The target is the sporulation protein YabP from Bacillota.

Target sequence: MNDDLANLGQNIILEDRSKLSISGVEQVDNFNENTISLGTVRGGITIKGEDLNISKLNLEDGNVIIDGTINSITYINKEATGGKGGGFLGKMFK

Starting antibody Fv, numbered sequentially along each chain: VH: DVQLQESGPSLVKPSQTLSLTCSVTGDSITSGAWSWIRKFPGNRLEYMGYVLSDGYGDYNPSLKSRISITRDTSKNQYYLDLNSVTTEDTATYYCANGGLRYWGQGTLVTVSA VL: DIVLTQSPATLSVTPGNSVSLSCRASQSIENLLHWYQQKSHESPRLLIKAASTLLSGIPSRFSGSGSGTDFTLSINSVETEDFGMYFCQQNLQNIKTFGGGTKLEIK

A model of the two together, with the target as the first chain:
């Protein structure tokens, strides 16, 4: 099951700073016009920007498309389990 | 243009399940998030929760396990189920897109014996 | 929970005058605050997103300002169609919250 995802790696494709495609996404933790936080097979990713919107979401395929002005894409390395955050966010780091 | 329209019963008895449908036209619910909101008598708005295009939903803690928001992408519809209603659930129910830009017209649901 | 406190609860104004409506958040919500108008028997109408971005089709007499915890909706030269309820809404968290509203009514 997970061997095919790991063999595919993860792709991040940004077009014109306005369309961001990400593969290997396992969950969407937070999403608003300024910040989208994702759990992925390569760790957490935080996208910062303006007028952000998730225009495509398929977590079975692990593909997400984000529209808006993209200011930064940051991986978040996690080592702690079960942070103090409310329910759903703890799932992102396990 | 995106249009949303609520449908369902206007009267529900206490202890029953309130079930509403939101029909979406002008956009596909295969993307984004889709929300339910209600307005109580006295003009208080409460965000109830959302469903993502893959079926994952998250809900206002005040509604806990009483609420379920689901979708049917083949019909371009999403649904609200609110279990074990009481008279305090009497409200106007709205569906809206995830950004709360586009709202349905609202449907008044009265919970009474 | 992020609590939004709107003041005043009711604001009476003569058409042609200007008003300001306040929304205060219990914690910083960055600029992620939306303003809605709701007239009798209508659905909420988004006026301003992200504290200050006026939506297309909304009259320029509406404006928004603020960030963090303090936000203001301003209406210059109020017109008779502006009377109704005004709500603020935080968009920082996935589960949104609304303020209690301000009723704008004719004096």

All structures here are computed, and each reported effect rests on a predicted interface rather than a measurement.

## Light L55M

Light L55M leaves predicted affinity essentially unchanged. Neither leucine nor methionine at this CDR-L2 position makes steady contact with the target, so exchanging one hydrophobic side chain for another probably matters little. The starting antibody remains the working design.

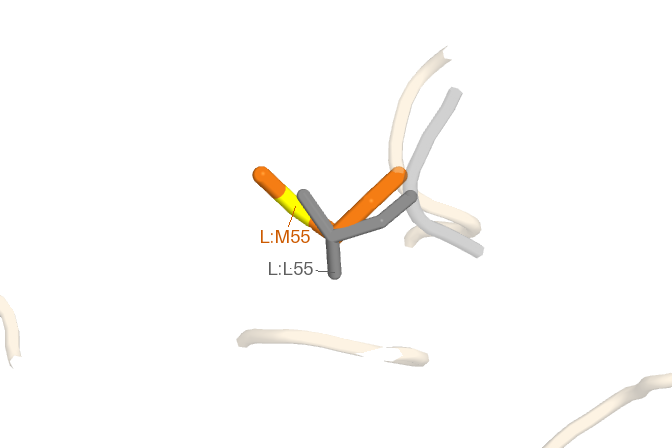
Light L55M, with the old side chain gray and the new one orange; target residues, blue in these close-ups, are too distant to appear. Here and below, any dashes link polar atoms that lie close in one sampled model; the discussion ignores those that don't recur across predictions.

## Light H34Y and N94F

The mutant combining light H34Y and N94F is a poorer predicted binder. In the working design, light His34 hydrogen-bonds to target Glu33, while light Asn94 bonds to the backbone of target Asp29 and Phe31 and rests against Phe31. The mutant cannot be placed reliably. Larger rings may disrupt these polar contacts, but neither mutation can be blamed individually, and both are dropped.

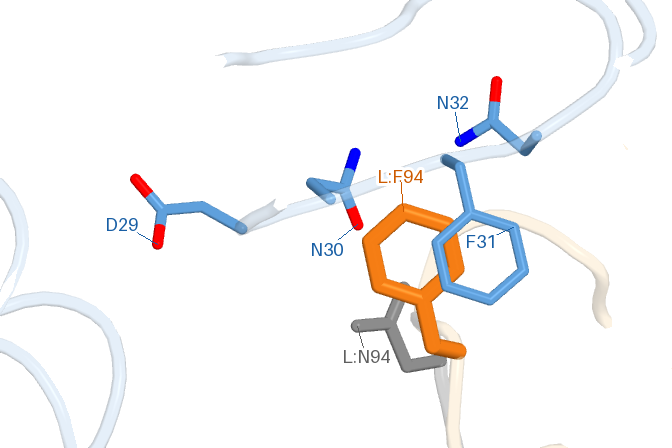
Light N94F laid onto the earlier pose, beside target Asp29, Asn30, Phe31 and Asn32.

## Light N31G

Light N31G is predicted to weaken binding. Light Asn31, in CDR-L1, hydrogen-bonds to target Asn34, and glycine has no side chain to offer this partner. With no dependable pose for the mutant, loss of that bond is only a plausible explanation. Asparagine stays.

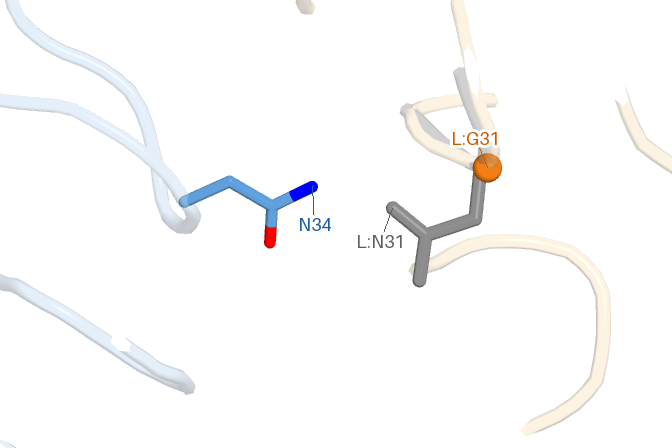
Light N31G laid onto the earlier pose, near target Asn34.

## Heavy G55R

With heavy G55R, the modelled interaction gets much stronger. The CDR-H2 glycine had no steady target contact, and arginine only grazes target Glu60. The clearer change is next door, where heavy Tyr56 now bonds to the backbone of target Val28 and packs against Val28 and Leu59. Replacing a flexible glycine may settle the loop against the target. This mutant becomes the working design.

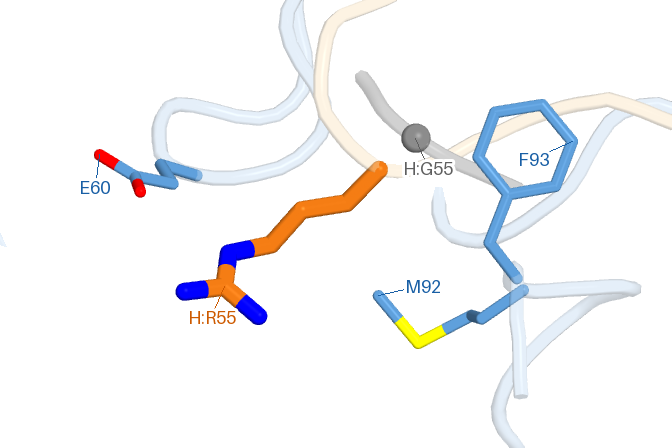
Heavy G55R with target Glu60, Met92 and Phe93.

## Light N94T

Predicted affinity is lower with light N94T. Threonine keeps the contacts with target Phe31 but exchanges the bond to the Asp29 backbone for bonds to Asn30. Meanwhile, light Glu30 loses its bond to target Asn34, and light Leu32 leaves target Asn32. The shorter, branched side chain may fit locally at a cost to CDR-L1. The mutation is discarded.

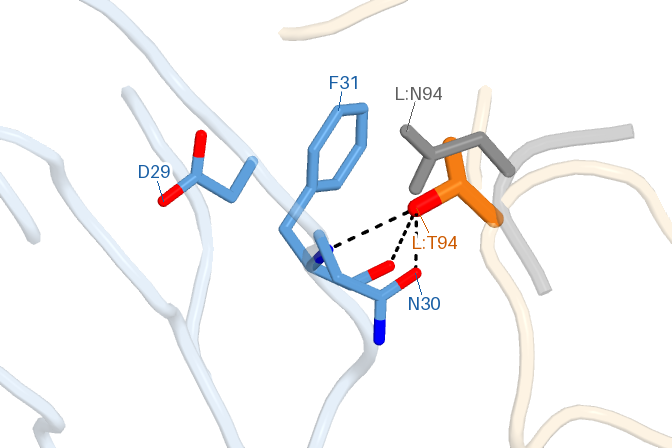
Light N94T with target Asp29, Asn30 and Phe31.

## Light L92Y

Light L92Y is predicted to strengthen binding. The backbone at this CDR-L3 position, already bonded to target Asn32, now also reaches Asn30. Light Asn94 engages Asn30 too, and heavy Gly32 pairs backbone to backbone with target Ser55, although heavy Ala33 leaves target Phe31. Because the new bonds involve backbone, tyrosine probably helps by positioning the loop. It joins the working design.

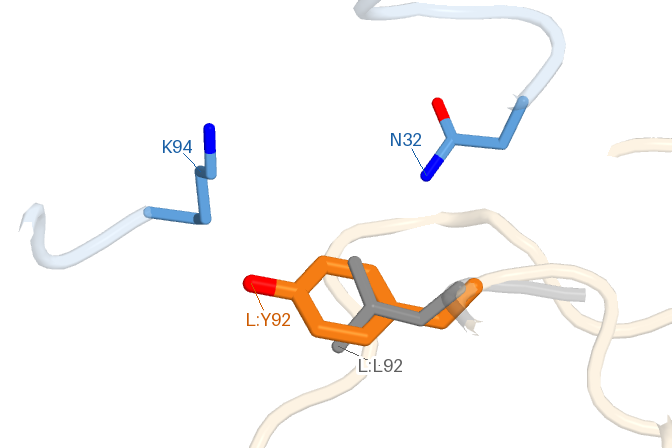
Light L92Y with target Asn32 and Lys94.

## Heavy S31N and Y50F, light L32I and Y92D

Together, heavy S31N and Y50F and light L32I and Y92D give a far poorer predicted binder. Heavy Asn31 brushes target Ser55 as serine did, heavy Phe50 still meets target Phe31, and light Asp92 preserves the backbone bonds. Light Ile32 lacks leucine's contact with target Glu33, which light Asn91 picks up, and heavy Tyr56 leaves target Leu59. These modest differences do not explain so large a decline. None of the mutations is kept.

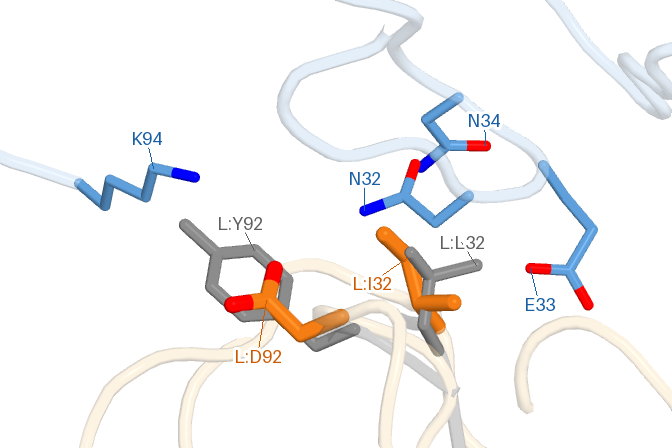
Light L32I and Y92D with target Asn32, Glu33, Asn34 and Lys94.

## Heavy G32R, light N31T, L32H and Y92F

When heavy G32R accompanies light N31T, L32H and Y92F, the modelled interaction gets much weaker. Heavy Gly32 had paired with the backbone of target Ile54 and Ser55, a close approach that arginine might obstruct. The light-chain mutations alter residues that engaged target Asn30 and the stretch from Asn32 to Asn34. No trustworthy pose emerges to distinguish these effects, and the set is dropped.

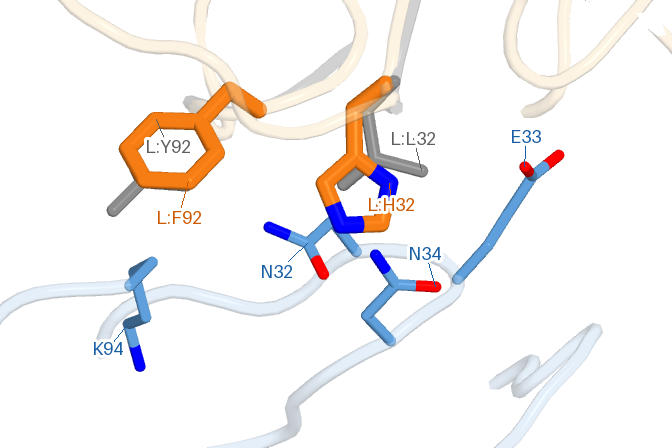
Light L32H and Y92F laid onto the earlier pose, near target Asn32, Glu33, Asn34 and Lys94.

## Heavy Y50L

Heavy Y50L lowers predicted affinity. Leucine packs against target Phe31 as tyrosine did, and heavy Arg55 gains a backbone bond to target Phe93, but heavy Gly32 loses its pairing with target Ser55. In this setting, the smaller side chain may seat the heavy chain less favorably. The working design retains tyrosine.

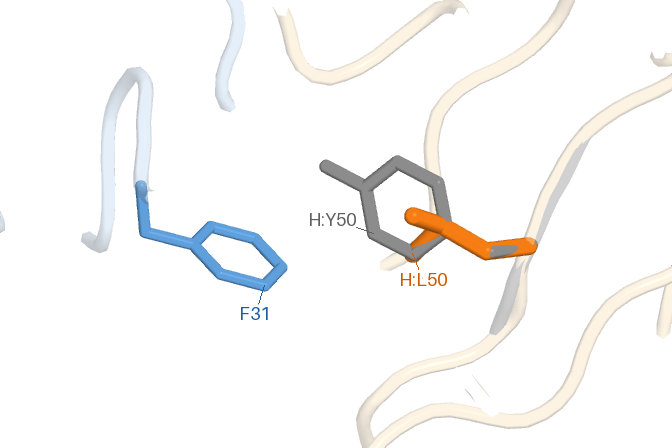
Heavy Y50L beside target Phe31, with the old binder laid onto the new pose.

## Light L55M in a new background

Light L55M, now alongside heavy Arg55 and light Tyr92, makes no appreciable difference to predicted binding. Neither side chain has a lasting target contact, and leucine stays.

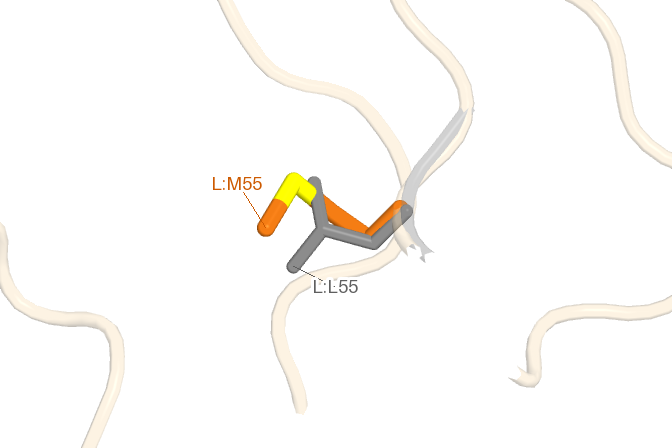
Light L55M, with the old binder laid onto the new pose and no target residue close enough to draw.

## Heavy Y56Q

The modelled interaction is about as strong with heavy Y56Q. Glutamine preserves tyrosine's contacts with target Val28 but trades Leu57 and Leu59 for Gln27. As the pose shifts, heavy Ala33 regains target Phe31, heavy Leu52 moves from target Phe31 and Ile54 to Val28, and heavy Gly32 loses its bond to target Ser55. Gains and losses apparently balance, and the working design is unchanged.

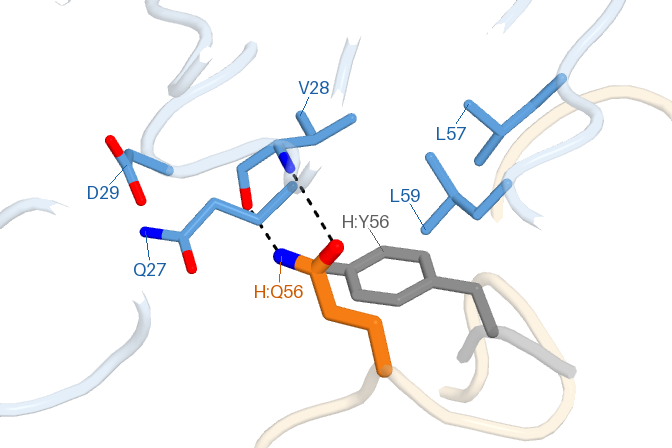
Heavy Y56Q with target Gln27, Val28, Asp29, Leu57 and Leu59.

## Heavy G57P, G98N and G99Q, light N91S

Combining heavy G57P, G98N and G99Q with light N91S yields a better predicted binder. CDR-H3 gains a foothold where its glycines had none: heavy Gln99 hydrogen-bonds to target Asn53, and heavy Asn98 lightly touches target Phe31 and Asn53. Light Ser91 bonds to target Glu33, which asparagine only skimmed. Heavy Pro57 makes no steady contact but may stiffen CDR-H2.

The pose shifts, costing some packing on target Leu57 and the bond from light Tyr92 to target Asn30. The new polar pairings plausibly outweigh these losses, though no mutation can be credited alone. All four are carried forward.

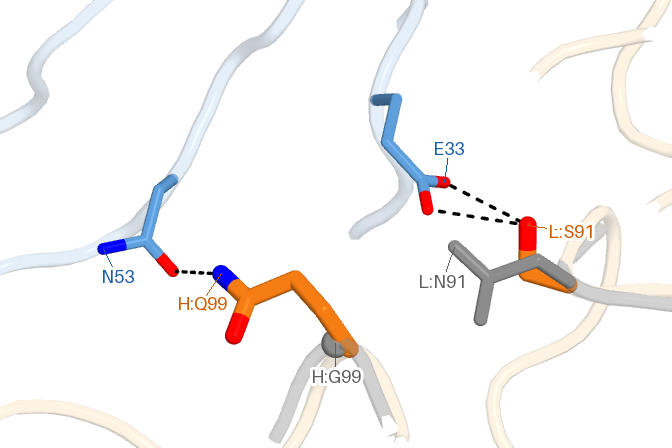
Light N91S and heavy G99Q with target Glu33 and Asn53.

## Heavy Y50R and R55Y, light N31S and Y92F

Heavy Y50R and R55Y with light N31S and Y92F are predicted to weaken binding. Heavy Arg50 still meets target Phe31, heavy position 55 remains peripheral, and light Phe92 keeps the backbone bond to target Asn32. However, the shorter light Ser31 no longer bonds to target Asn34, echoing the concern raised by N31G. Light Asn94 also loses packing on target Phe31, and heavy Ser31 its bond to target Ser55. Any of these losses could contribute, and the mutant is set aside.

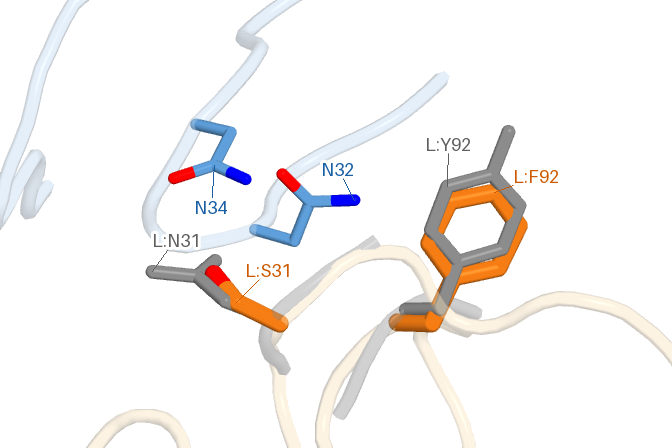
Light Y92F and N31S with target Asn32 and Asn34.

## Heavy Y50L and Y56Q

Predicted affinity is higher when heavy Y50L and Y56Q come together. Heavy Leu50 maintains packing on target Phe31, while heavy Gln56 gives up tyrosine's contacts with target Gln27 and Leu59. Heavy Ser53 now packs against target Leu57 and bonds to its backbone, and heavy Asp54 bonds to the backbone of target Glu60, although heavy Ser31 loses its bond to target Ser55.

Smaller side chains may let CDR-H2 settle closer. Neither mutation helped alone earlier, so the benefit could depend on their pairing or on the intervening changes. Both enter the working design.

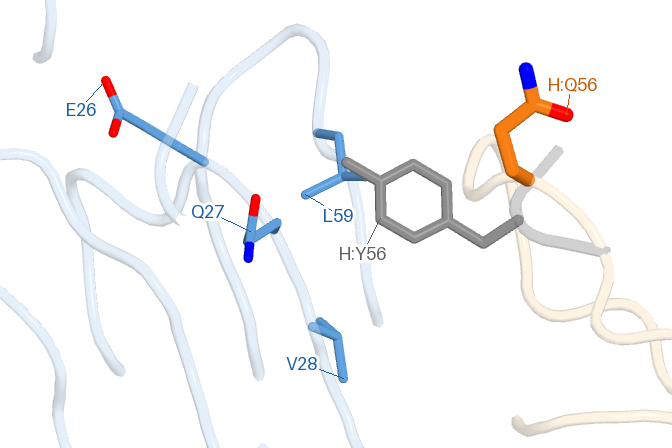
Heavy Y56Q with target Glu26, Gln27, Val28 and Leu59.

## Light L32F

The modelled interaction gets weaker with light L32F. Leucine lies against target Asn32, Glu33 and Asn34, whereas phenylalanine meets only Asn34, suggesting that the rigid ring fits this turn poorly. Heavy Ser31 gains contacts, and heavy Gly32 switches from target Ser55 to Ile54, but heavy Ser53 and Arg55 lose interactions with target Leu57. Leucine is retained.

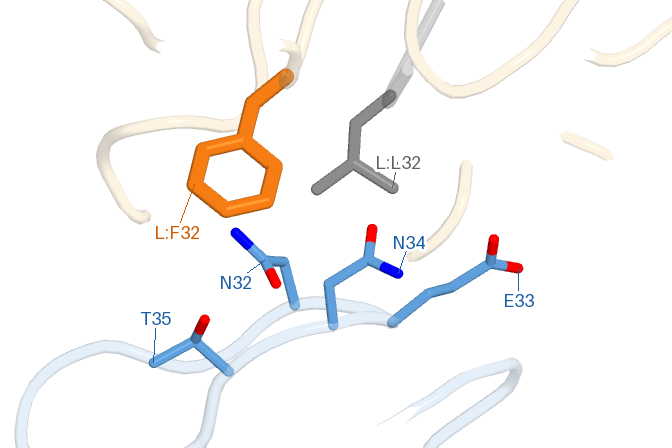
Light L32F with target Asn32, Glu33, Asn34 and Thr35.

## What the predictions favor on YabP

The best design carries heavy Y50L, G55R, Y56Q, G57P, G98N and G99Q with light N91S and L92Y. It has a confidently modelled interface and is a far better predicted binder than the start.

Final sequence: VH: DVQLQESGPSLVKPSQTLSLTCSVTGDSITSGAWSWIRKFPGNRLEYMGLVLSDRQPDYNPSLKSRISITRDTSKNQYYLDLNSVTTEDTATYYCANNQLRYWGQGTLVTVSA VL: DIVLTQSPATLSVTPGNSVSLSCRASQSIENLLHWYQQKSHESPRLLIKAASTLLSGIPSRFSGSGSGTDFTLSINSVETEDFGMYFCQQSYQNIKTFGGGTKLEIK

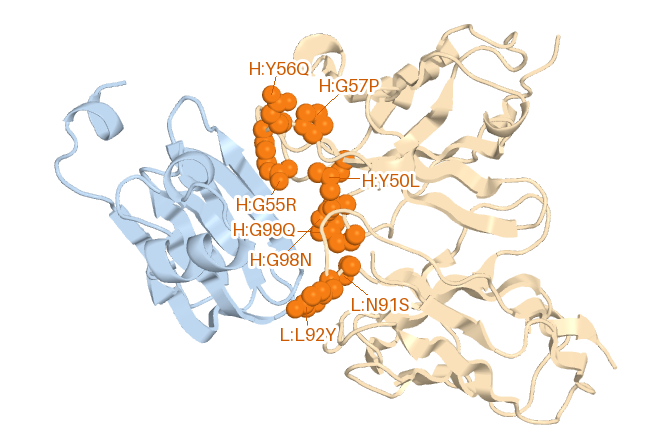
The final complex, with the target pale blue, the binder pale orange and side chains that differ from the start as orange spheres.

The predictions favor hydrophobic cover for target Phe31, Ile54 and Leu57, supplied by heavy Ala33, Leu50 and Leu52. Around this patch, they favor hydrogen bonds to exposed target backbone: heavy Gly32 to Ser55, heavy Ser53 to Leu57, heavy Asp54 to Leu59 and Glu60, and light Asn94 to Asp29 and Phe31. Heavy Arg55, initially peripheral, ends up bonding to the backbone of target Val28 and Asp29.

The target's polar side chains are best matched by polar partners: light Glu30 and Asn31 for Asn34, light Ser91 for Glu33, heavy Gln99 for Asn53, and positively charged light Lys49 for Asp51. Leucine suits light position 32, and tyrosine at light 92 appears to support backbone bonds to target Asn30 and Asn32.

The predictions argue against shortening light Asn31 or Asn94 and against putting a ring at light 32. Bulk at heavy 32 is suspect, though never tested alone. Light 55 seems to offer little, while heavy 50 and 56 are best judged together and in the context of their loop.